# Changing a nanobody against a Bacillota thioesterase

The target was a thioesterase from Bacillota: MDFTIKPNSQGEISEVVVLDNTAIKMGSGKSPVYATPALVALMENAAILACESQLPEGYNTVGIAINVKHLAATPIGLTVTAKATLVEQDRKKLSFKIEAFDDAGKVGEATHDRFIIESAPFLAKAEAKKDLKK

The starting nanobody, numbered sequentially along its chain, was: QVQLQESGGGLVQSGGSLRLSCAASRNISGFYIHGWYRQAPGNQRELVASIRGGGSPGYVDSVKGRFTISRDIAENTVYLQMNSLNPEDTAVYYCKGFYRGSGGAEQYWGKGTQVTVSS

Nothing was measured in the laboratory: every structure and outcome here came from a predictive model.

## Trial 1: Y32F and I33M

With Y32F and I33M in CDR1, computed binding went up sharply. Tyr32 had only grazed the target's Asn45, whereas Phe32 settled against it and the target's Ile13 and Ile48. Met33 kept the old contact with target Ile13 and also reached Glu15. In CDR3, Ala105 gained contact with target Ile48 and backbone hydrogen bonds to Glu52 and Ser53, although some contacts elsewhere were lost.

A ring without a hydroxyl and a longer, flexible neighbour plausibly suited this largely hydrophobic patch, but their contributions were not separated here. Both entered the working design.

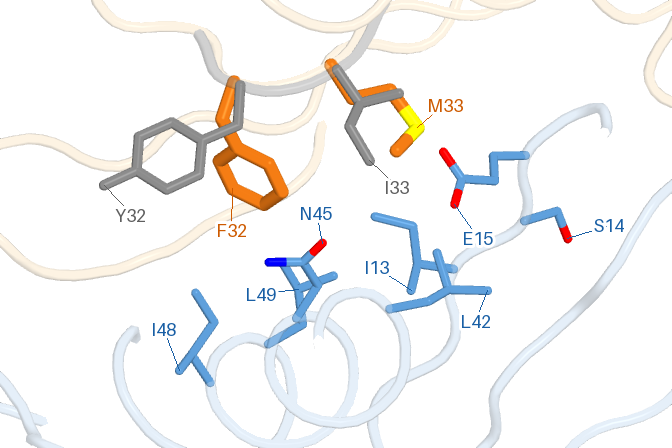
Y32F and I33M, with old side chains in gray, new ones in orange and target residues, including Ile13, Glu15, Asn45 and Ile48, in blue. The close-ups each come from a single predicted structure, whose polar contacts are dashed; some don't hold up in repeat predictions, and the text doesn't count them.

## Trial 2: P57V

P57V in CDR2 made the nanobody far less likely to bind, by the model. Proline and valine alike only brushed the target's Val18. Elsewhere, despite some new contacts, Phe32 lost target Ile13 and Ser56 lost its hydrogen bond to target Asp20. Proline restricts the backbone, so it may have held the loop in a useful shape. It was retained.

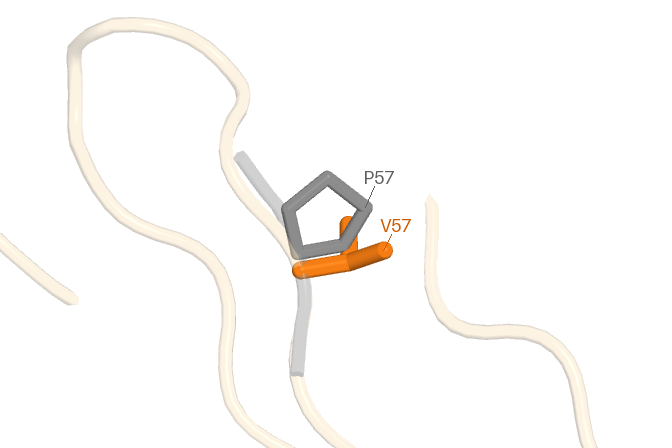
P57V, with no target residue near enough to be drawn.

## Trial 3: F98Y

Computed binding rose with F98Y in CDR3, and the change joined the working design. Both rings lay against the target's Ile13 and Leu49, so the contacts did not explain the gain. Tyrosine preserved the aromatic packing, and its hydroxyl showed no new hydrogen bond to the target.

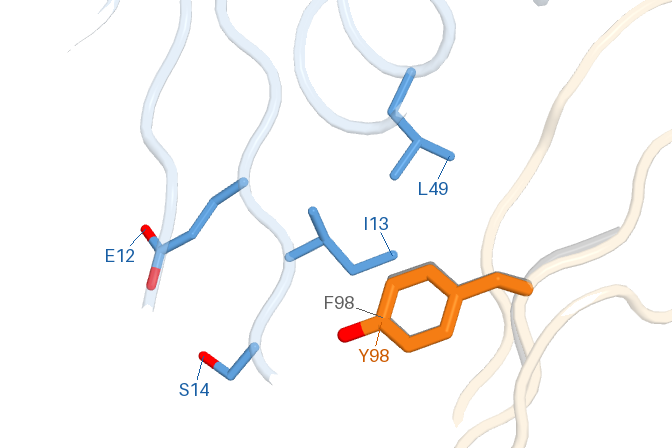
F98Y beside target Glu12, Ile13, Ser14 and Leu49.

## Trial 4: F32Y

F32Y restored the original CDR1 tyrosine, and computed binding went down. Tyr32 touched and hydrogen-bonded to the target's Asn45 but lacked phenylalanine's contact with Ile13. Meanwhile, the binder's Arg52 lost its own bond to Asn45, and Arg100 lost its bond to the backbone of target Thr61.

This isolated position 32 and suggested that hydrophobic packing there was worth more than a hydrogen bond, which may merely have displaced another. Phe32 stayed.

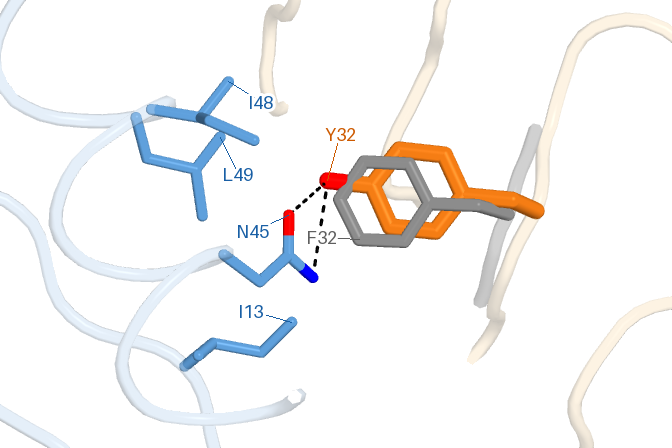
F32Y among target Ile13, Asn45, Ile48 and Leu49.

## Trial 5: S56G and S102R

Pairing S56G in CDR2 with S102R in CDR3 left the design less likely to bind, by the model. Gly56 gave up serine's hydrogen bond and close contact with the target's Asp20. Arg102 kept the backbone bond to target Gly58 and added packing and a salt bridge with Glu57. The loss at Asp20, or glycine's flexibility, may have outweighed that new charge pair, though either change could have been responsible. Neither was kept.

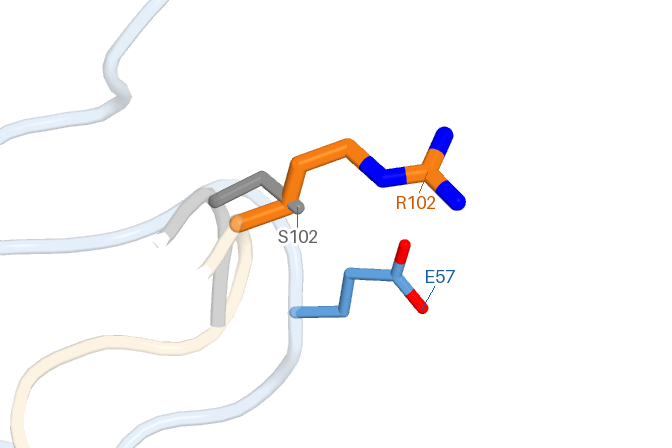
S102R next to target Glu57.

## Trial 6: M33I and R52L

After M33I in CDR1 and R52L in CDR2, computed binding fell steeply, and both were dropped. The model could not place this nanobody reliably, leaving no new contacts to interpret. In the working design, Met33 lay against target Ile13 and Glu15, while Arg52 formed a salt bridge with Glu15 and a hydrogen bond to target Asn45. Leucine's side chain can make neither polar interaction, a plausible but unisolated cause.

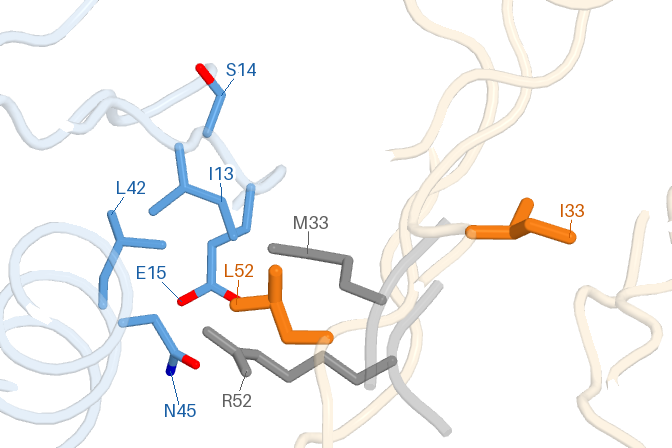
M33I and R52L with target Ile13, Glu15, Leu42 and Asn45.

## Trial 7: F32L and M33N

The CDR1 changes F32L and M33N made binding much less likely, by the model. No dependable arrangement of the complex emerged. Phe32 and Met33 had both covered the target's Ile13, and a smaller aliphatic residue beside a short polar one probably covered it poorly. The working design was unchanged.

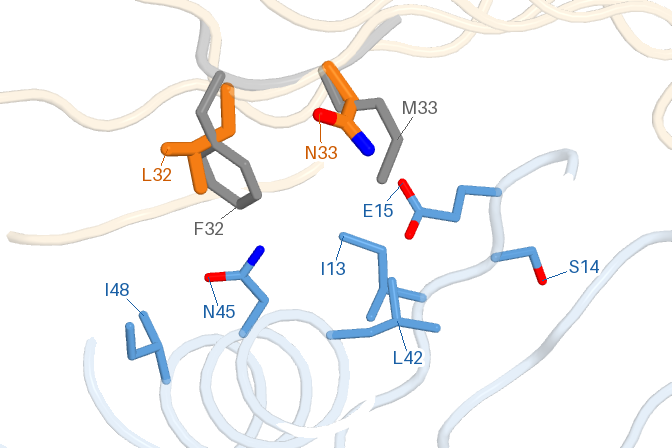
F32L and M33N near target Ile13, Glu15, Asn45 and Ile48.

## Trial 8: Y98R

Y98R in CDR3 sent computed binding far down. Tyr98 had rested against the target's Ile13 and Leu49, but with arginine the nanobody's position became uncertain. Placing a charge against these hydrocarbon side chains would probably cost hydration without replacing the ring's broad contact. Tyr98 remained.

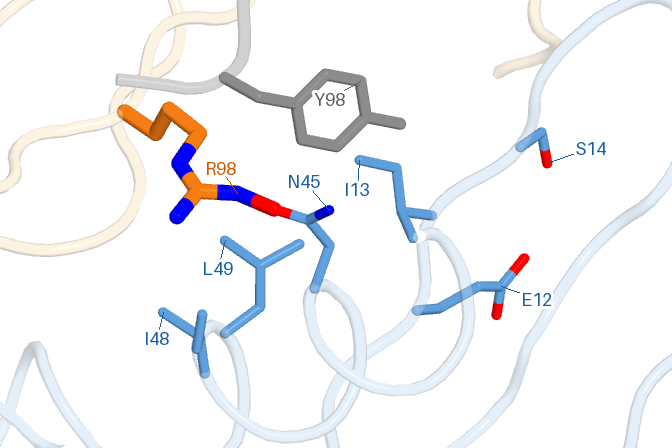
Y98R with target residues including Ile13, Asn45, Ile48 and Leu49.

## Trial 9: S102R and G104I

With S102R and G104I in CDR3, the model found the design far less likely to bind. Arg102 lost serine's backbone bond to target Gly58 and only skimmed the target's Ser119. Gly104 had lightly touched target Glu52 and Tyr59, and Ile104 merely brushed Glu52.

Arg102 had kept the Gly58 bond in trial 5, so replacing the flexible glycine with a branched residue may have distorted the loop. Neither change was tested alone, and neither was carried forward.

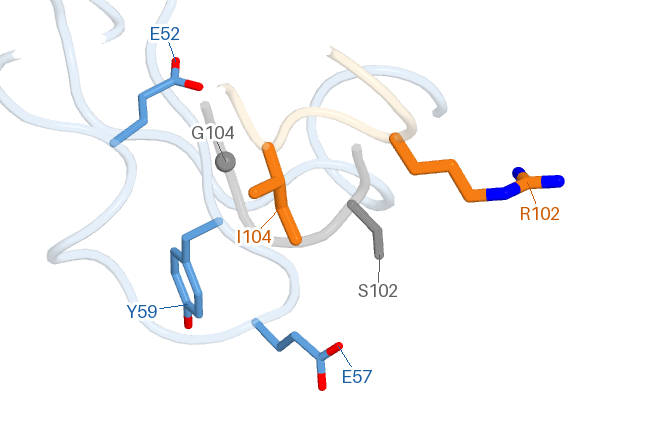
S102R and G104I beside target Glu52, Glu57 and Tyr59.

## Trial 10: S50Y and E106A

Computed binding dropped heavily with S50Y in CDR2 and E106A in CDR3. Tyr50 preserved serine's hydrogen bond to the backbone of target Val16, pressed against Glu15 and Val16, and bonded to Asn21. However, Phe32 lost target Ile13 and Met33 lost target Glu15. Ala106 also gave up glutamate's contact with target Ser53 and only grazed Leu49.

The bulky tyrosine may have gained its contacts at the expense of CDR1, though the shortened residue 106 could also have mattered. Both changes were discarded.

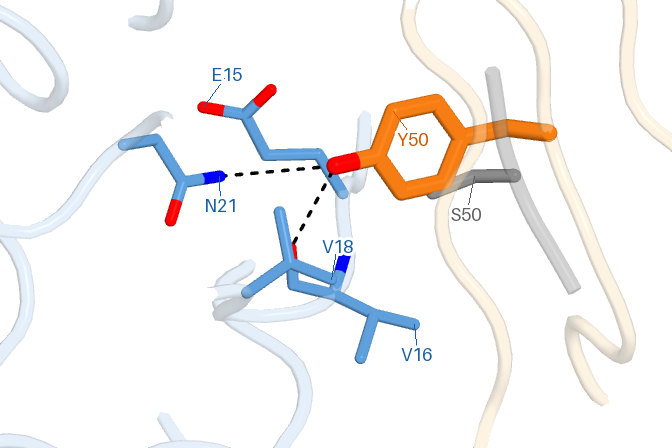
S50Y alongside target Glu15, Val16, Val18 and Asn21.

## Trial 11: A105R

A105R in CDR3 made the nanobody much less likely to bind, by the model. Arg105 kept alanine's contact with target Ile48 and bonded to Asn45, but lost the backbone bond to target Glu52. The binder's Arg52 no longer bonded to Asn45, and its Arg100 lost both the contact with Ile48 and the salt bridge to Glu52. The long, charged newcomer seemed to compete with arginines already in place, and Ala105 was retained.

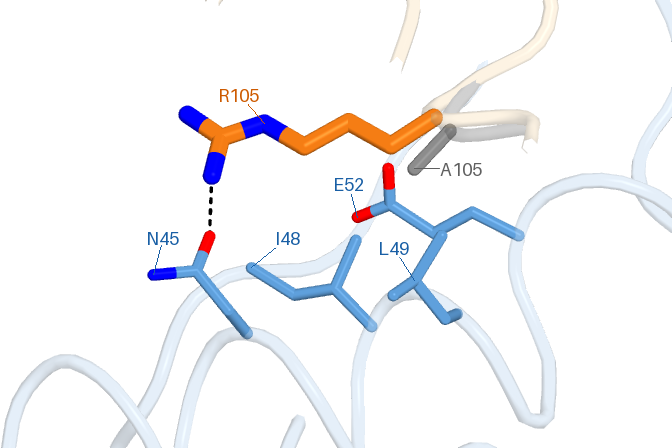
A105R among target Asn45, Ile48, Leu49 and Glu52.

## Trial 12: R52K and R100H

Together, R52K in CDR2 and R100H in CDR3 brought computed binding down sharply. Lys52 maintained the salt bridge with target Glu15 but not the hydrogen bond to Asn45. His100 made no lasting contact, whereas Arg100 had lain against target Ile48, paired with Glu52 and bonded to the Thr61 backbone. Phe32 also lost target Ile13.

Histidine is shorter and mostly neutral. Any relief from repulsion by the target's nearby Arg114 apparently fell short of the combined losses, and both binder arginines stayed.

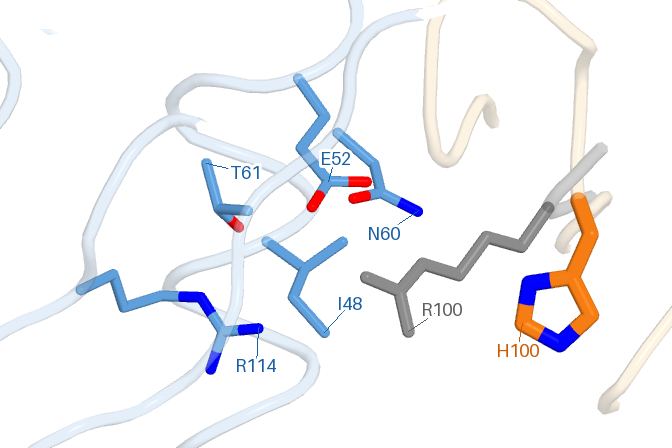
R100H with target Ile48, Glu52, Asn60, Thr61 and Arg114.

## Trial 13: G30N

G30N in CDR1 made the design more likely to bind, by the model, and was adopted. Neither residue had a stable contact with the target, and Ser102 even lost its backbone bond to target Gly58, so the contacts did not account for the gain. An effect on the shape of CDR1 was one possibility.

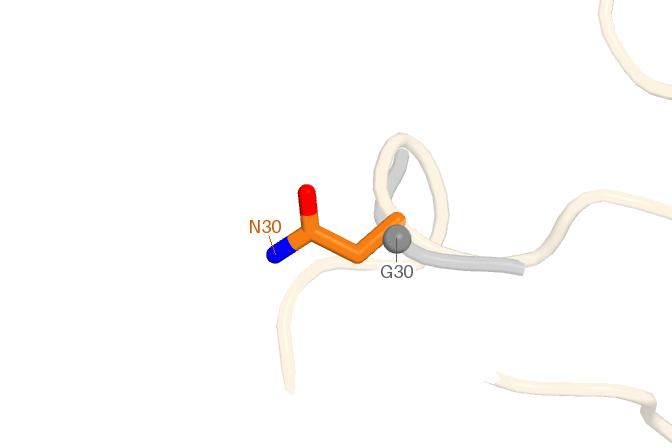
G30N, with no target residue within drawing range.

## Trial 14: P57L

With P57L in CDR2, computed binding went down a long way. Leucine, like proline, made only glancing contact with target Val18, and no other contact shifted to explain the result. Valine had fared similarly, which strengthened the inference that proline mattered for backbone shape. Pro57 stayed.

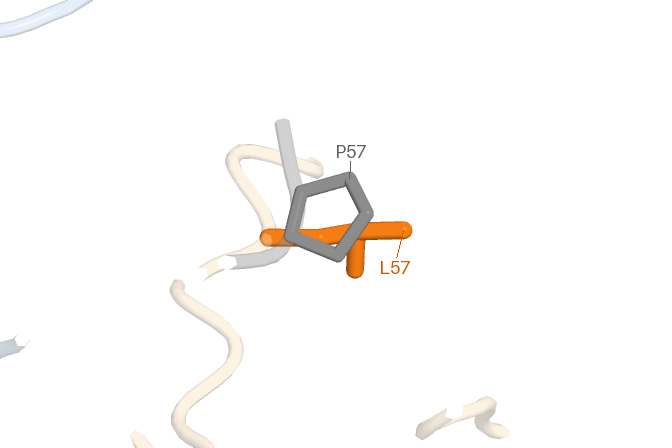
P57L, with no target residue close enough to appear.

## Trial 15: Y59I and E106Q

Computed binding went up with Y59I in CDR2 and E106Q in CDR3, and both entered the working design. Ile59, like the tyrosine before it, only brushed target Val16 and Gly77. Its framework neighbours engaged, however: Val60 met Val16, and Asp61 lay against Gly77 with a hydrogen bond between their backbones. Gln106 rested on target Ser53, where glutamate had by then only grazed Leu49 and Ser53.

A smaller residue 59 may have let the framework approach, and a neutral residue 106 may have suited the area near the target's acidic Glu52. The credit could not be divided.

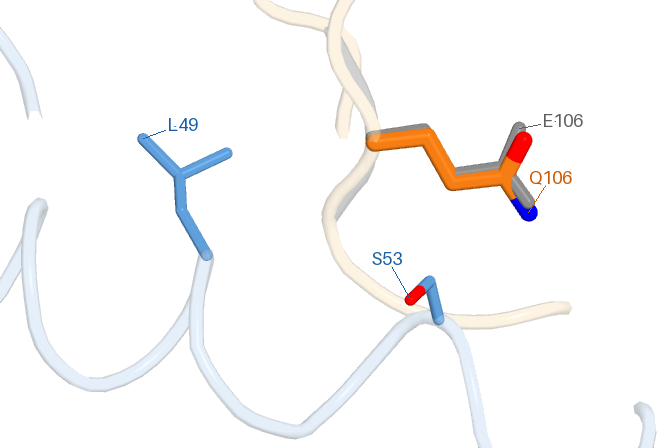
E106Q beside target Leu49 and Ser53.

## Trial 16: G58T and Y98G

G58T in CDR2 and Y98G in CDR3 left the nanobody far less likely to bind, by the model. Its placement on the target could no longer be trusted. The binder's Gly58 had lightly touched target Val16 and Val18, where threonine might have been crowded. Gly98 removed the ring that had covered target Ile13 and Leu49, a likely liability given trial 8. Neither change was kept.

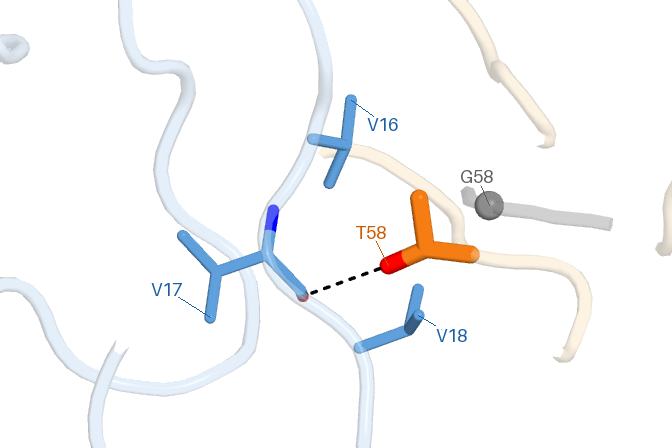
G58T near target Val16, Val17 and Val18.

## Trial 17: I59A

I59A in CDR2 left computed binding about level. Alanine skimmed target Val16 and Gly77 as isoleucine had, while Ala105 lost its backbone bond to target Ser53. Bulk at binder position 59 therefore seemed unnecessary, but with no clear gain, Ile59 stayed.

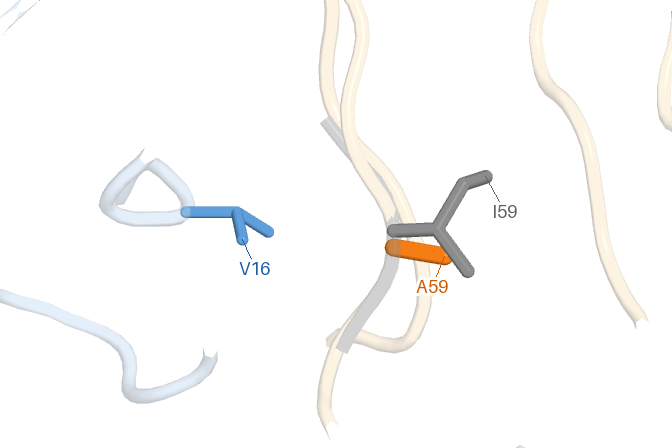
I59A next to target Val16.

## The final design: G30N, Y32F, I33M, Y59I, F98Y and E106Q

The best design overall was the working design from trial 15: QVQLQESGGGLVQSGGSLRLSCAASRNISNFFMHGWYRQAPGNQRELVASIRGGGSPGIVDSVKGRFTISRDIAENTVYLQMNSLNPEDTAVYYCKGYYRGSGGAQQYWGKGTQVTVSS

By the model, it was far more likely to bind than the starting nanobody, and its interface was predicted with confidence.

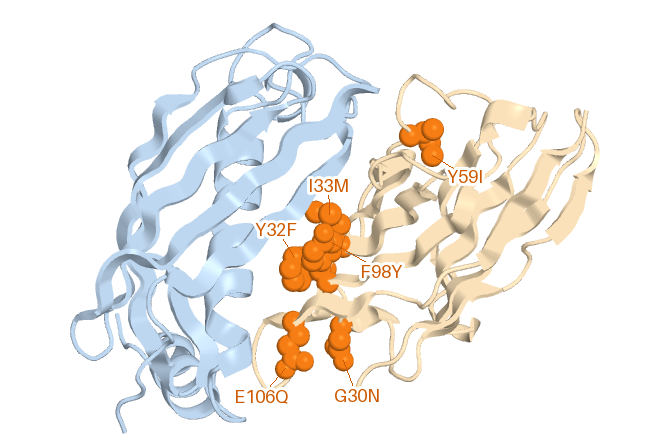
The whole final complex, with the target in pale blue, the binder in pale orange and side chains that differ from the start as orange spheres.

## What this target wants from a binder

The predictions favored hydrophobic cover for the target's Ile13, Ile48 and Leu49, supplied by Phe32, Met33 and Tyr98. Phenylalanine beat tyrosine at binder position 32, while the reverse held at 98. Framework Leu47 lay along the target strand from Ser14 to Val16, with Val60 and Asp61 extending the contact to Val16 and Gly77.

Around this patch, the favored designs kept long, positive side chains: Arg52 for target Glu15 and Asn45, and Arg100 for target Glu52. Small residues supplied hydrogen bonds, from Ser50 to target Val16, Ser56 to target Asp20, Ser102 to target Glu57 and Gly58, and the Ala105 backbone to target Glu52 and Ser53. The model also preferred Pro57, Asn30 and the pairing of Ile59 with Gln106.

The predictions argued against arginine at binder positions 98 or 105 and against replacing Pro57. Less directly, paired changes warned against bulk at 50 or 104, a short polar residue at 33, and giving up Arg52 or Arg100. New contacts were generally disfavored when they displaced those at the target's Ile13, Asn45 or Glu52.